The target is the small subunit of an assimilatory nitrite reductase (NAD(P)H) from Micrococcales, or possibly one domain of it. The binder, a 72-residue minibinder, sits against a surface of strands and loops.

Target sequence: MTPPATTAPSSAAPVPTDLDPTDPDPTALGDTAGVWEEVCHLDDLPRERGAAALVDGVQVALFRTHDDTVHALQQYDPYCGAHVLSRGIVGTRGDVPTVASPMYKQVFDLRTGACLDPVGREPVHLATYPVVVRDGVVLVGREPRHGSGPS

Starting binder: PSWKERMKELAEKNPYIREFIKNHPNFFDEGEEDNMVAYAKAVSKEDFVEVFKEFGFTEPEAEELYDLFKSQ

In silico complex, binder last:
């Protein structure tokens, strides 16, 4: 076992990010090459708006909220059948950051992908992706969390 | 000028719009106009246009639709 130093901060104060305990460890650099993918710089993301990115050939919607947390959801909206979620309207429900889909206004929790308002349809939950910001670079985990929405 | 009438006119020239109408009957439900007006007022023209281009609208067609909803 040869663990590298995992606590080497290399920039200013940490930027908030949307991680949970099951996400891969972003400080384990050089370990499993390809677990994390560099997608863009934080300053490329407008606050309170989405942006589309490719992660391992898959379209992902990135959202930078007002507190500089970055969330990642699948870009595909199963209710309308198109890759449009990055063009949705970012908002909140209480403490919960959300996006409302452009076409039919389903509302999804940006942290979990949970469908908070299916607008009269059956709930369909979205895949999310782990995100970390390091030295101003947005890294997205290649493995989605709960990536099989319908079931 | 009704956006529903204009959509039908555009569908005569654009098979992707005909397919959109076929596959999205809920888009034409009463009350969905209010949803699209709210969306058009909440996002940039570019965002709106890019959404409709995903369904095969041309840029001028999507811009026209944006203007129709925005003017409501």
């Amino acid at each position: 076992m040869t663990p590298p130093a995992t606590t080497a901060p290399s920039s200013a104060a940490p930027v908030p990010t949307d991680l949970d305990p099951t996400d891969p460890d972003p400080t384990a650099l050089g370990d499993t090459a390809g677990v994390w993918e560099e997608v863009c710089h934080l300053d490329d993301l407008p606050r309170e708006r989405g942006a589309a990115a490719l992660v391992d050939g898959v379209q992902v919607a990135l959202f930078r909220t007002h507190d500089d947390t970055v969330h990642a959801l699948q870009q595909y909206d199963p209710y309308c059948g198109a890759h449009v979620l990055s063009r949705g309207i970012v908002g909140t429900r209480g403490d919960v950051p959300t996006v409302a889909s452009p076409m039919y206004k389903q509302v999804f929790d940006l942290r979990t992908g949970a469908c908070l308002d299916p607008v009269g349809r059956e709930p369909v939950h979205l895949a999310t992706y782990p995100v970390v910001v390091r030295d101003g670079v947005v890294l997205v985990g290649r493995e989605p969390r709960h990536g099989s929405g319908p079931s | 000028p009704s956006w529903k009438e204009r959509m039908k006119e555009l569908a005569e020239k654009n098979p992707y719009i005909r397919e959109f109408i076929k596959n999205h009957p809920n888009f034409f439900d009463e009350g969905e106009e209010d949803n699209m007006v709210a969306y058009a007022k909440a996002v940039s023209k570019e965002d709106f246009v890019e959404v409709f281009k995903e369904f095969g609208f041309t840029e001028p067609e999507a811009e026209e639709l944006y203007d129709l909803f925005k003017s409501q």

Binder residues F20, F27, M36, F52 and F55 gather around target M103, while binder Y39 and D47 engage target R87. All structures and outcomes here are computed, and no binding was measured. Each candidate is made from the working design, the best so far.

## Candidate 1

Relative to the starting design, F27L+E32N+F52H is predicted to weaken the association. The binder settles differently: its loop residue 27 and helix 4 residue 52 leave target M103 for Y104, which H52 hydrogen-bonds. Binder N32 only grazes target P102. Losing the phenylalanine packing around the methionine plausibly outweighs the new bond.

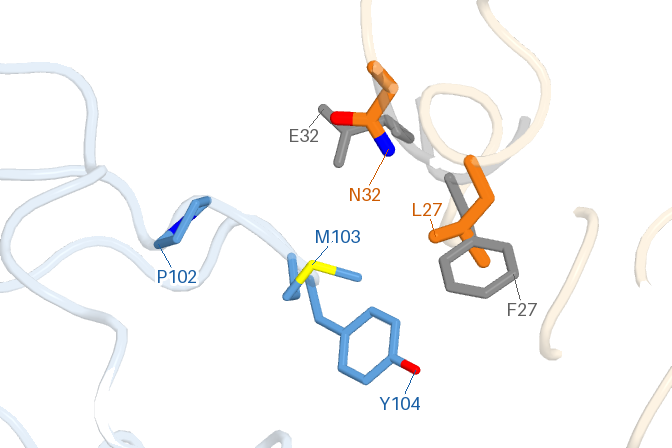
F27L and E32N near target P102, M103 and Y104, with the old binder laid onto the new pose (old side chains gray, new orange, target blue). Throughout, dashed lines are the polar contacts of just the one model drawn; some don't hold up in repeat predictions, and the text doesn't count them.

## Candidate 2

Predicted affinity following M36D+D47N+E54D decreases sharply, and no reliable binding mode emerges. Binder M36, in helix 3, lay against target M103, while D47 and E54, in helix 4, met target R87 and V84. A charge beside the nonpolar methionine could be costly, but the edits cannot be separated.

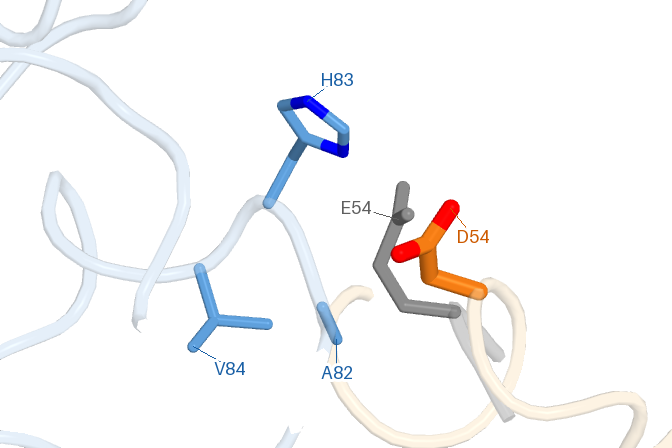
E54D overlaid on the earlier pose near target A82, H83 and V84.

## Candidate 3

If the binder acquires E50M+E54V+F55L, the complex is expected to be much less stable. These helix 4 positions covered target R87, V84 and the C80/A82/M103 patch, respectively. Removing two acids and a broad ring leaves the placement uncertain, with no single edit identifiable as the cause.

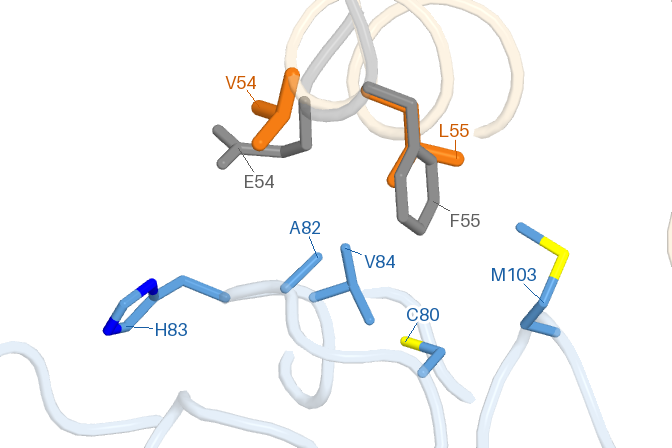
E54V and F55L on the earlier pose beside target C80, A82, V84 and M103.

## Candidate 4

Applied to the working design, D47S is predicted to disfavor binding strongly. The binder's aspartate packed against target R87 and formed a salt bridge with it; with serine, no dependable complex is found. The shorter side chain may be unable to hold the arginine.

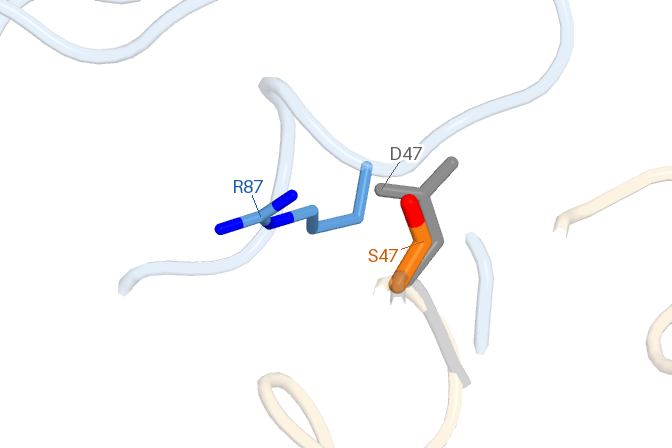
D47S on the earlier pose beside target R87.

## Candidate 5

Carrying A42G+E54Q+F55Y, the modelled complex appears far less stable, and its geometry is uncertain. Glycine removes the helix 3 methyl group that touched target I89, glutamine neutralizes the acid beside target V84, and tyrosine adds a hydroxyl to the ring facing target C80, A82 and M103. Any of these could contribute.

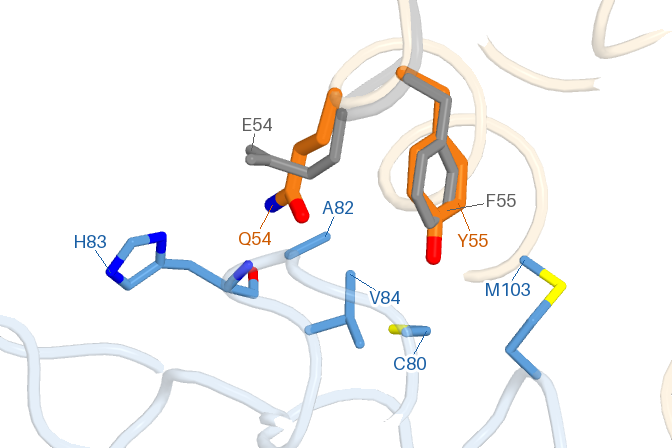
F55Y and E54Q on the earlier pose near target C80, A82, V84 and M103.

## Candidate 6

Between the working design and the N26D variant, the better predicted binder is the variant. The binder's loop asparagine only brushed target Y104 and R121. Aspartate, similar in size but negatively charged, forms a salt bridge with R121, which probably explains the gain. N26D is carried forward, and in this design binder D47 also pairs with target R49.

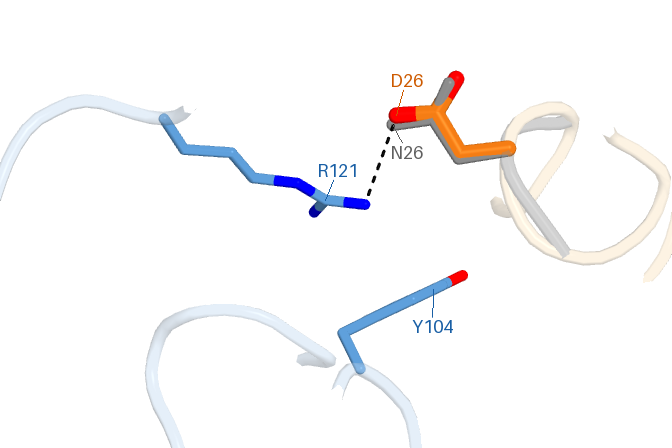
N26D beside target Y104 and R121.

## Candidate 7

Relative to the new working design, D26E+D47Y+E54H greatly weakens the predicted association. The edits lengthen the acid paired with target R121, put a bulky ring where aspartate met target R49 and R87, and replace the glutamate against target V84. No trustworthy structure results to show which matters most.

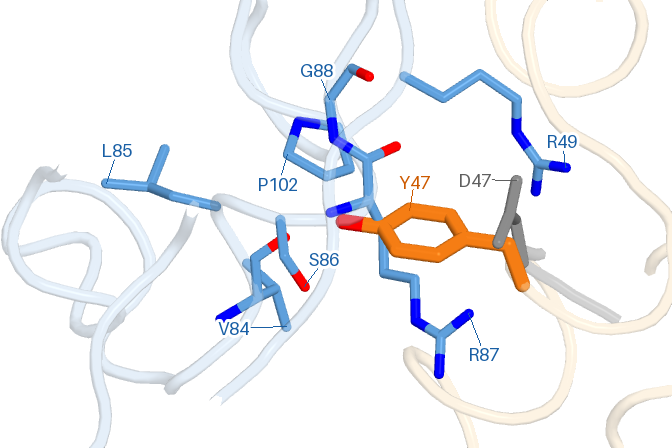
D47Y on the earlier pose near target R49, V84, R87 and P102.

## Candidate 8

Computed affinity following D47E decreases. The binder's glutamate keeps the salt bridge to target R49 but loses both bridge and packing with R87. Binder A42 also leaves target I89, while binder E32 gains contact with target Y104. Since the charge is unchanged, the extra length seems to be the problem.

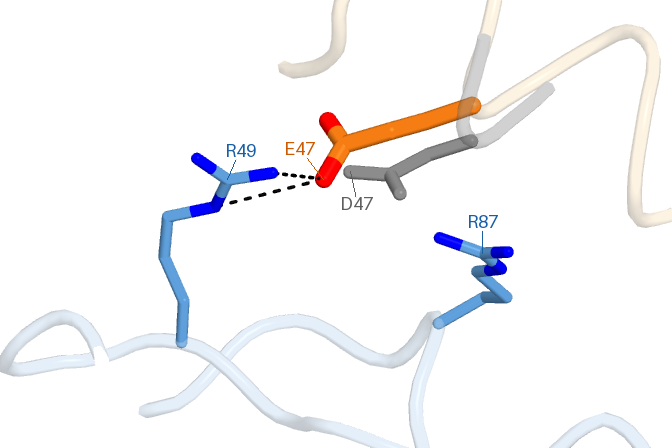
D47E beside target R49 and R87.

## Candidate 9

With F20L+A42F+E54D, the complex is expected to be much less stable. The binder loses a helix 2 ring from target M103, gains a ring where alanine met target I89, and shortens its side chain at target V84. Gaps or crowding are possible, but the placement is too uncertain to tell.

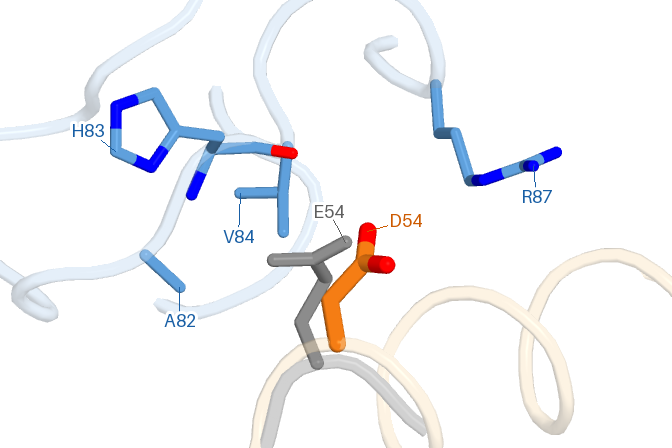
E54D near target A82, H83, V84 and R87.

## Candidate 10

Y39W+F52K+F55I strongly disfavors binding in the prediction, leaving no credible arrangement. Binder Y39 hydrogen-bonded to the backbone of target R87 and lay against I89 and P102; tryptophan is larger and lacks its hydroxyl. The other edits strip rings from around target M103, one in exchange for a charge, so several causes are plausible.

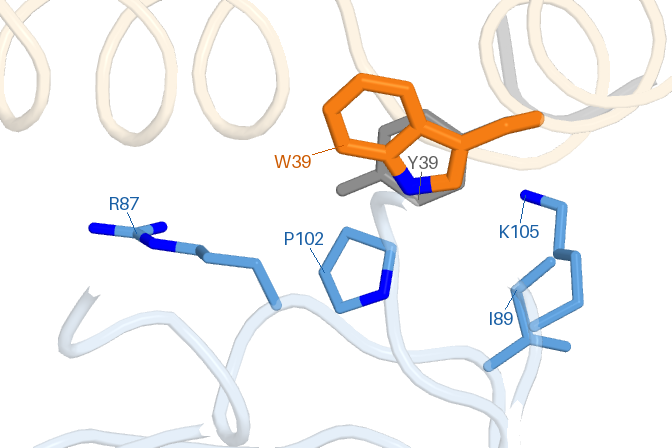
Y39W on the earlier pose near target R87, I89, P102 and K105.

## Candidate 11

Carrying D47L+V51G+E54K, the modelled complex appears far less stable, with no well-defined position for the binder. Leucine cannot pair with target R49 or R87, glycine removes the side chain nestled among target V84, R87 and P102, and lysine reverses a charge near this basic patch. Their individual costs are unresolved.

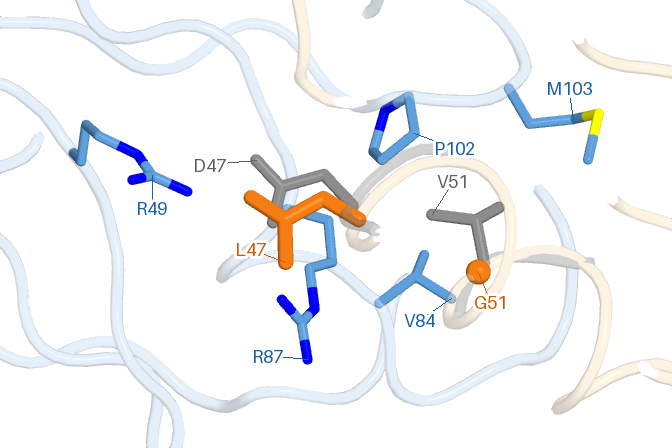
D47L and V51G on the earlier pose near target R49, V84, R87 and P102.

## Candidate 12

Of the working design and the D26L variant, the working design is predicted to bind much better. The salt bridge to target R121 disappears, and leucine makes only glancing contact with Y104 and R121. This loop position seems to reward charge pairing over nonpolar bulk.

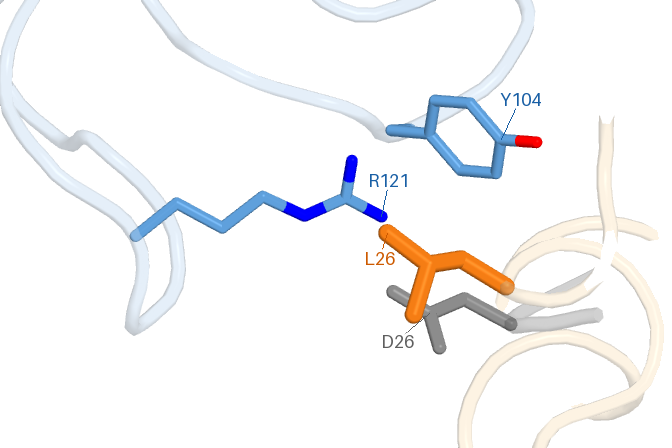
D26L beside target Y104 and R121.

## Candidate 13

Relative to the working design, V51L is predicted to weaken the association greatly. Leucine touches the same target residues as valine: V84, R87 and P102. However, binder D47 loses target R87 and binder A42 loses target I89, although the backbone of binder F27 gains a hydrogen bond to target Y104. The larger side chain may wedge its neighbors away.

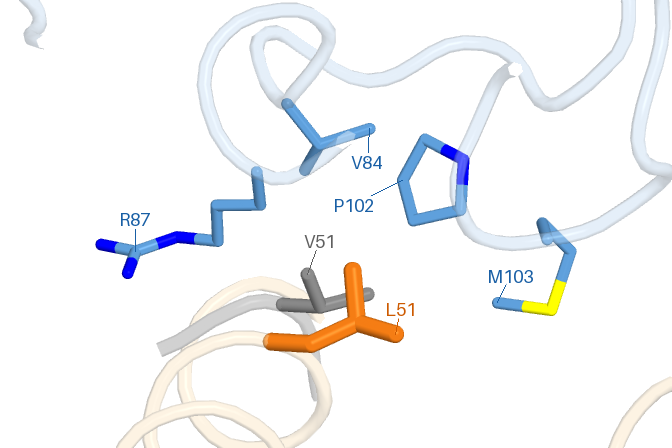
V51L among target V84, R87, P102 and M103.

## Candidate 14

Predicted affinity following D26Q+Y39F+A42R falls steeply. Binder Q26 rests on target Y104 without the R121 salt bridge. Binder F39 keeps target P102 but loses I89 and the hydrogen bond to the R87 backbone, which binder R42 now makes instead.

Elsewhere, binder F20 leaves target M103, D47 leaves target R49, and E50 leaves target R87. New contacts from binder V43 to target R87, and from binder E54 to target A82 and H83, apparently do not compensate.

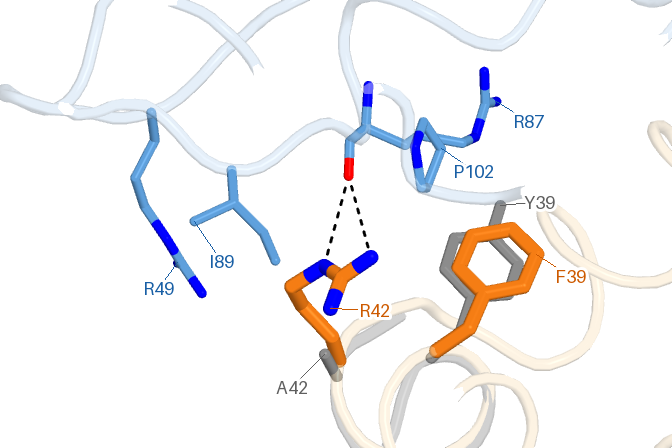
Y39F and A42R near target R49, R87, I89 and P102, with the old binder laid onto the new pose.

## Candidate 15

If the binder acquires E32N+N35Y+A42R, all in helix 3, the complex is expected to be more stable. Where glutamate scarcely reached the target, binder N32 hydrogen-bonds to the backbone of target M103 and rests on Y104. Binder Y35 keeps asparagine's contact with target K105, spreads across M103 and Y104, and hydrogen-bonds to the S101 backbone. Binder R42 touches target I89, as alanine did.

The added packing and backbone bonds probably account for the gain, though no edit is tested alone. All three enter the working design.

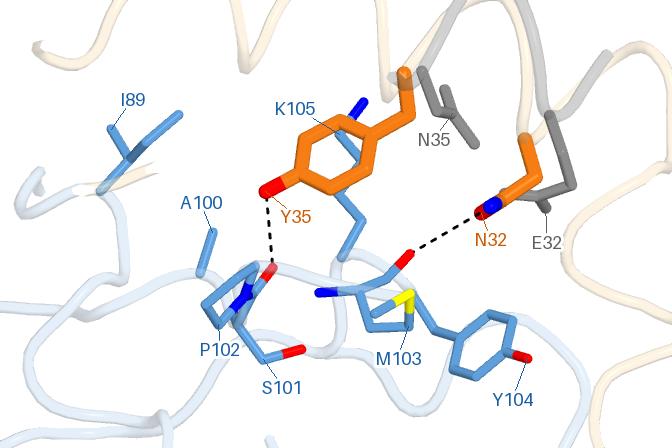
N35Y and E32N beside target S101, M103, Y104 and K105.

## Candidate 16

Applied to this working design, V43K is predicted to disfavor binding strongly. The binder's loop valine lay at the fringe of target R87 and I89, and lysine finds no lasting partner. The binder shifts, its N32 losing the bond to target M103 and its V51 leaving target V84. Repulsion from R87 is possible, but the contacts do not establish it.

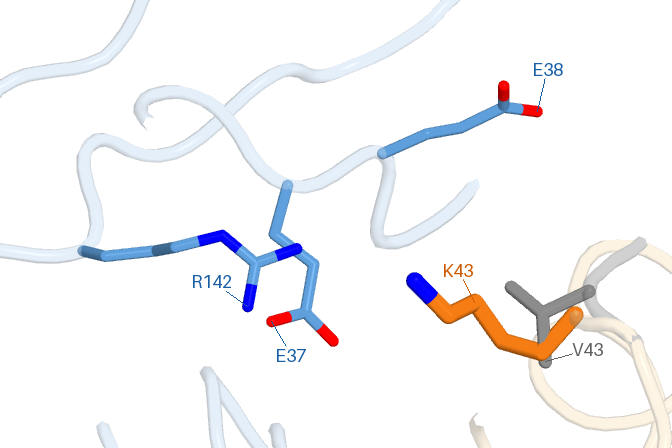
V43K with target E37, E38 and R142, the old binder laid onto the new pose.

## Candidate 17

Carrying D47N, the modelled complex appears about as stable as the working design, which is retained. The binder's asparagine gives up the salt bridges to target R49 and R87 but still packs against R87 and hydrogen-bonds to its backbone. Binder V51 loses target V84. In this background, an aspartate-sized polar group that holds R87 seems sufficient even without charge.

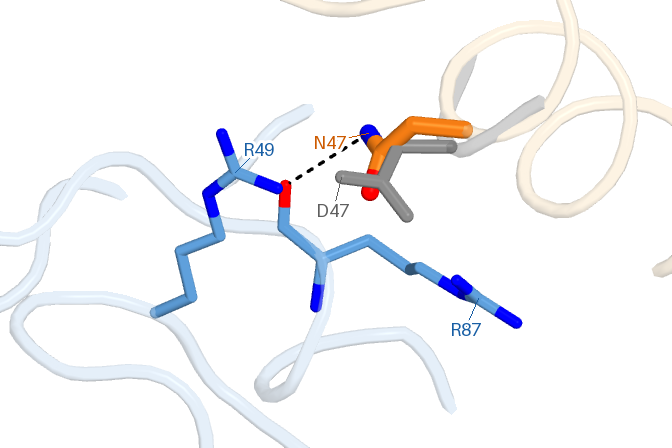
D47N beside target R49 and R87.

## What the target wants

The best design is candidate 15, carrying N26D+E32N+N35Y+A42R. It is predicted to bind far better than the start, with a confidently modelled interface.

Final binder: PSWKERMKELAEKNPYIREFIKNHPDFFDEGNEDYMVAYAKRVSKEDFVEVFKEFGFTEPEAEELYDLFKSQ

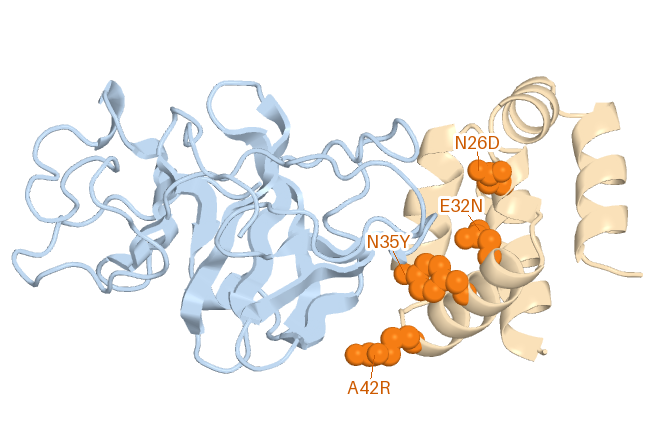
The final complex, with the target pale blue, the binder pale orange and side chains changed from the start as orange spheres.

The predictions favor a nonpolar cluster around target M103, supplied by binder F20, F27, M36, F52 and F55, though these were only ever edited in combinations. Around it, binder H24, N32, Y35 and Y39 hydrogen-bond to the target backbone at C80, M103, S101 and R87, respectively, and the tyrosines add broad packing.

Single edits give the firmest guidance. The predictions favor aspartate at binder position 26, facing target R121; aspartate or asparagine at 47, against target R87; and a compact valine at 51, among target V84, R87 and P102. They argue against leucine at 26 or 51, the shorter serine or longer glutamate at 47, and lysine at 43.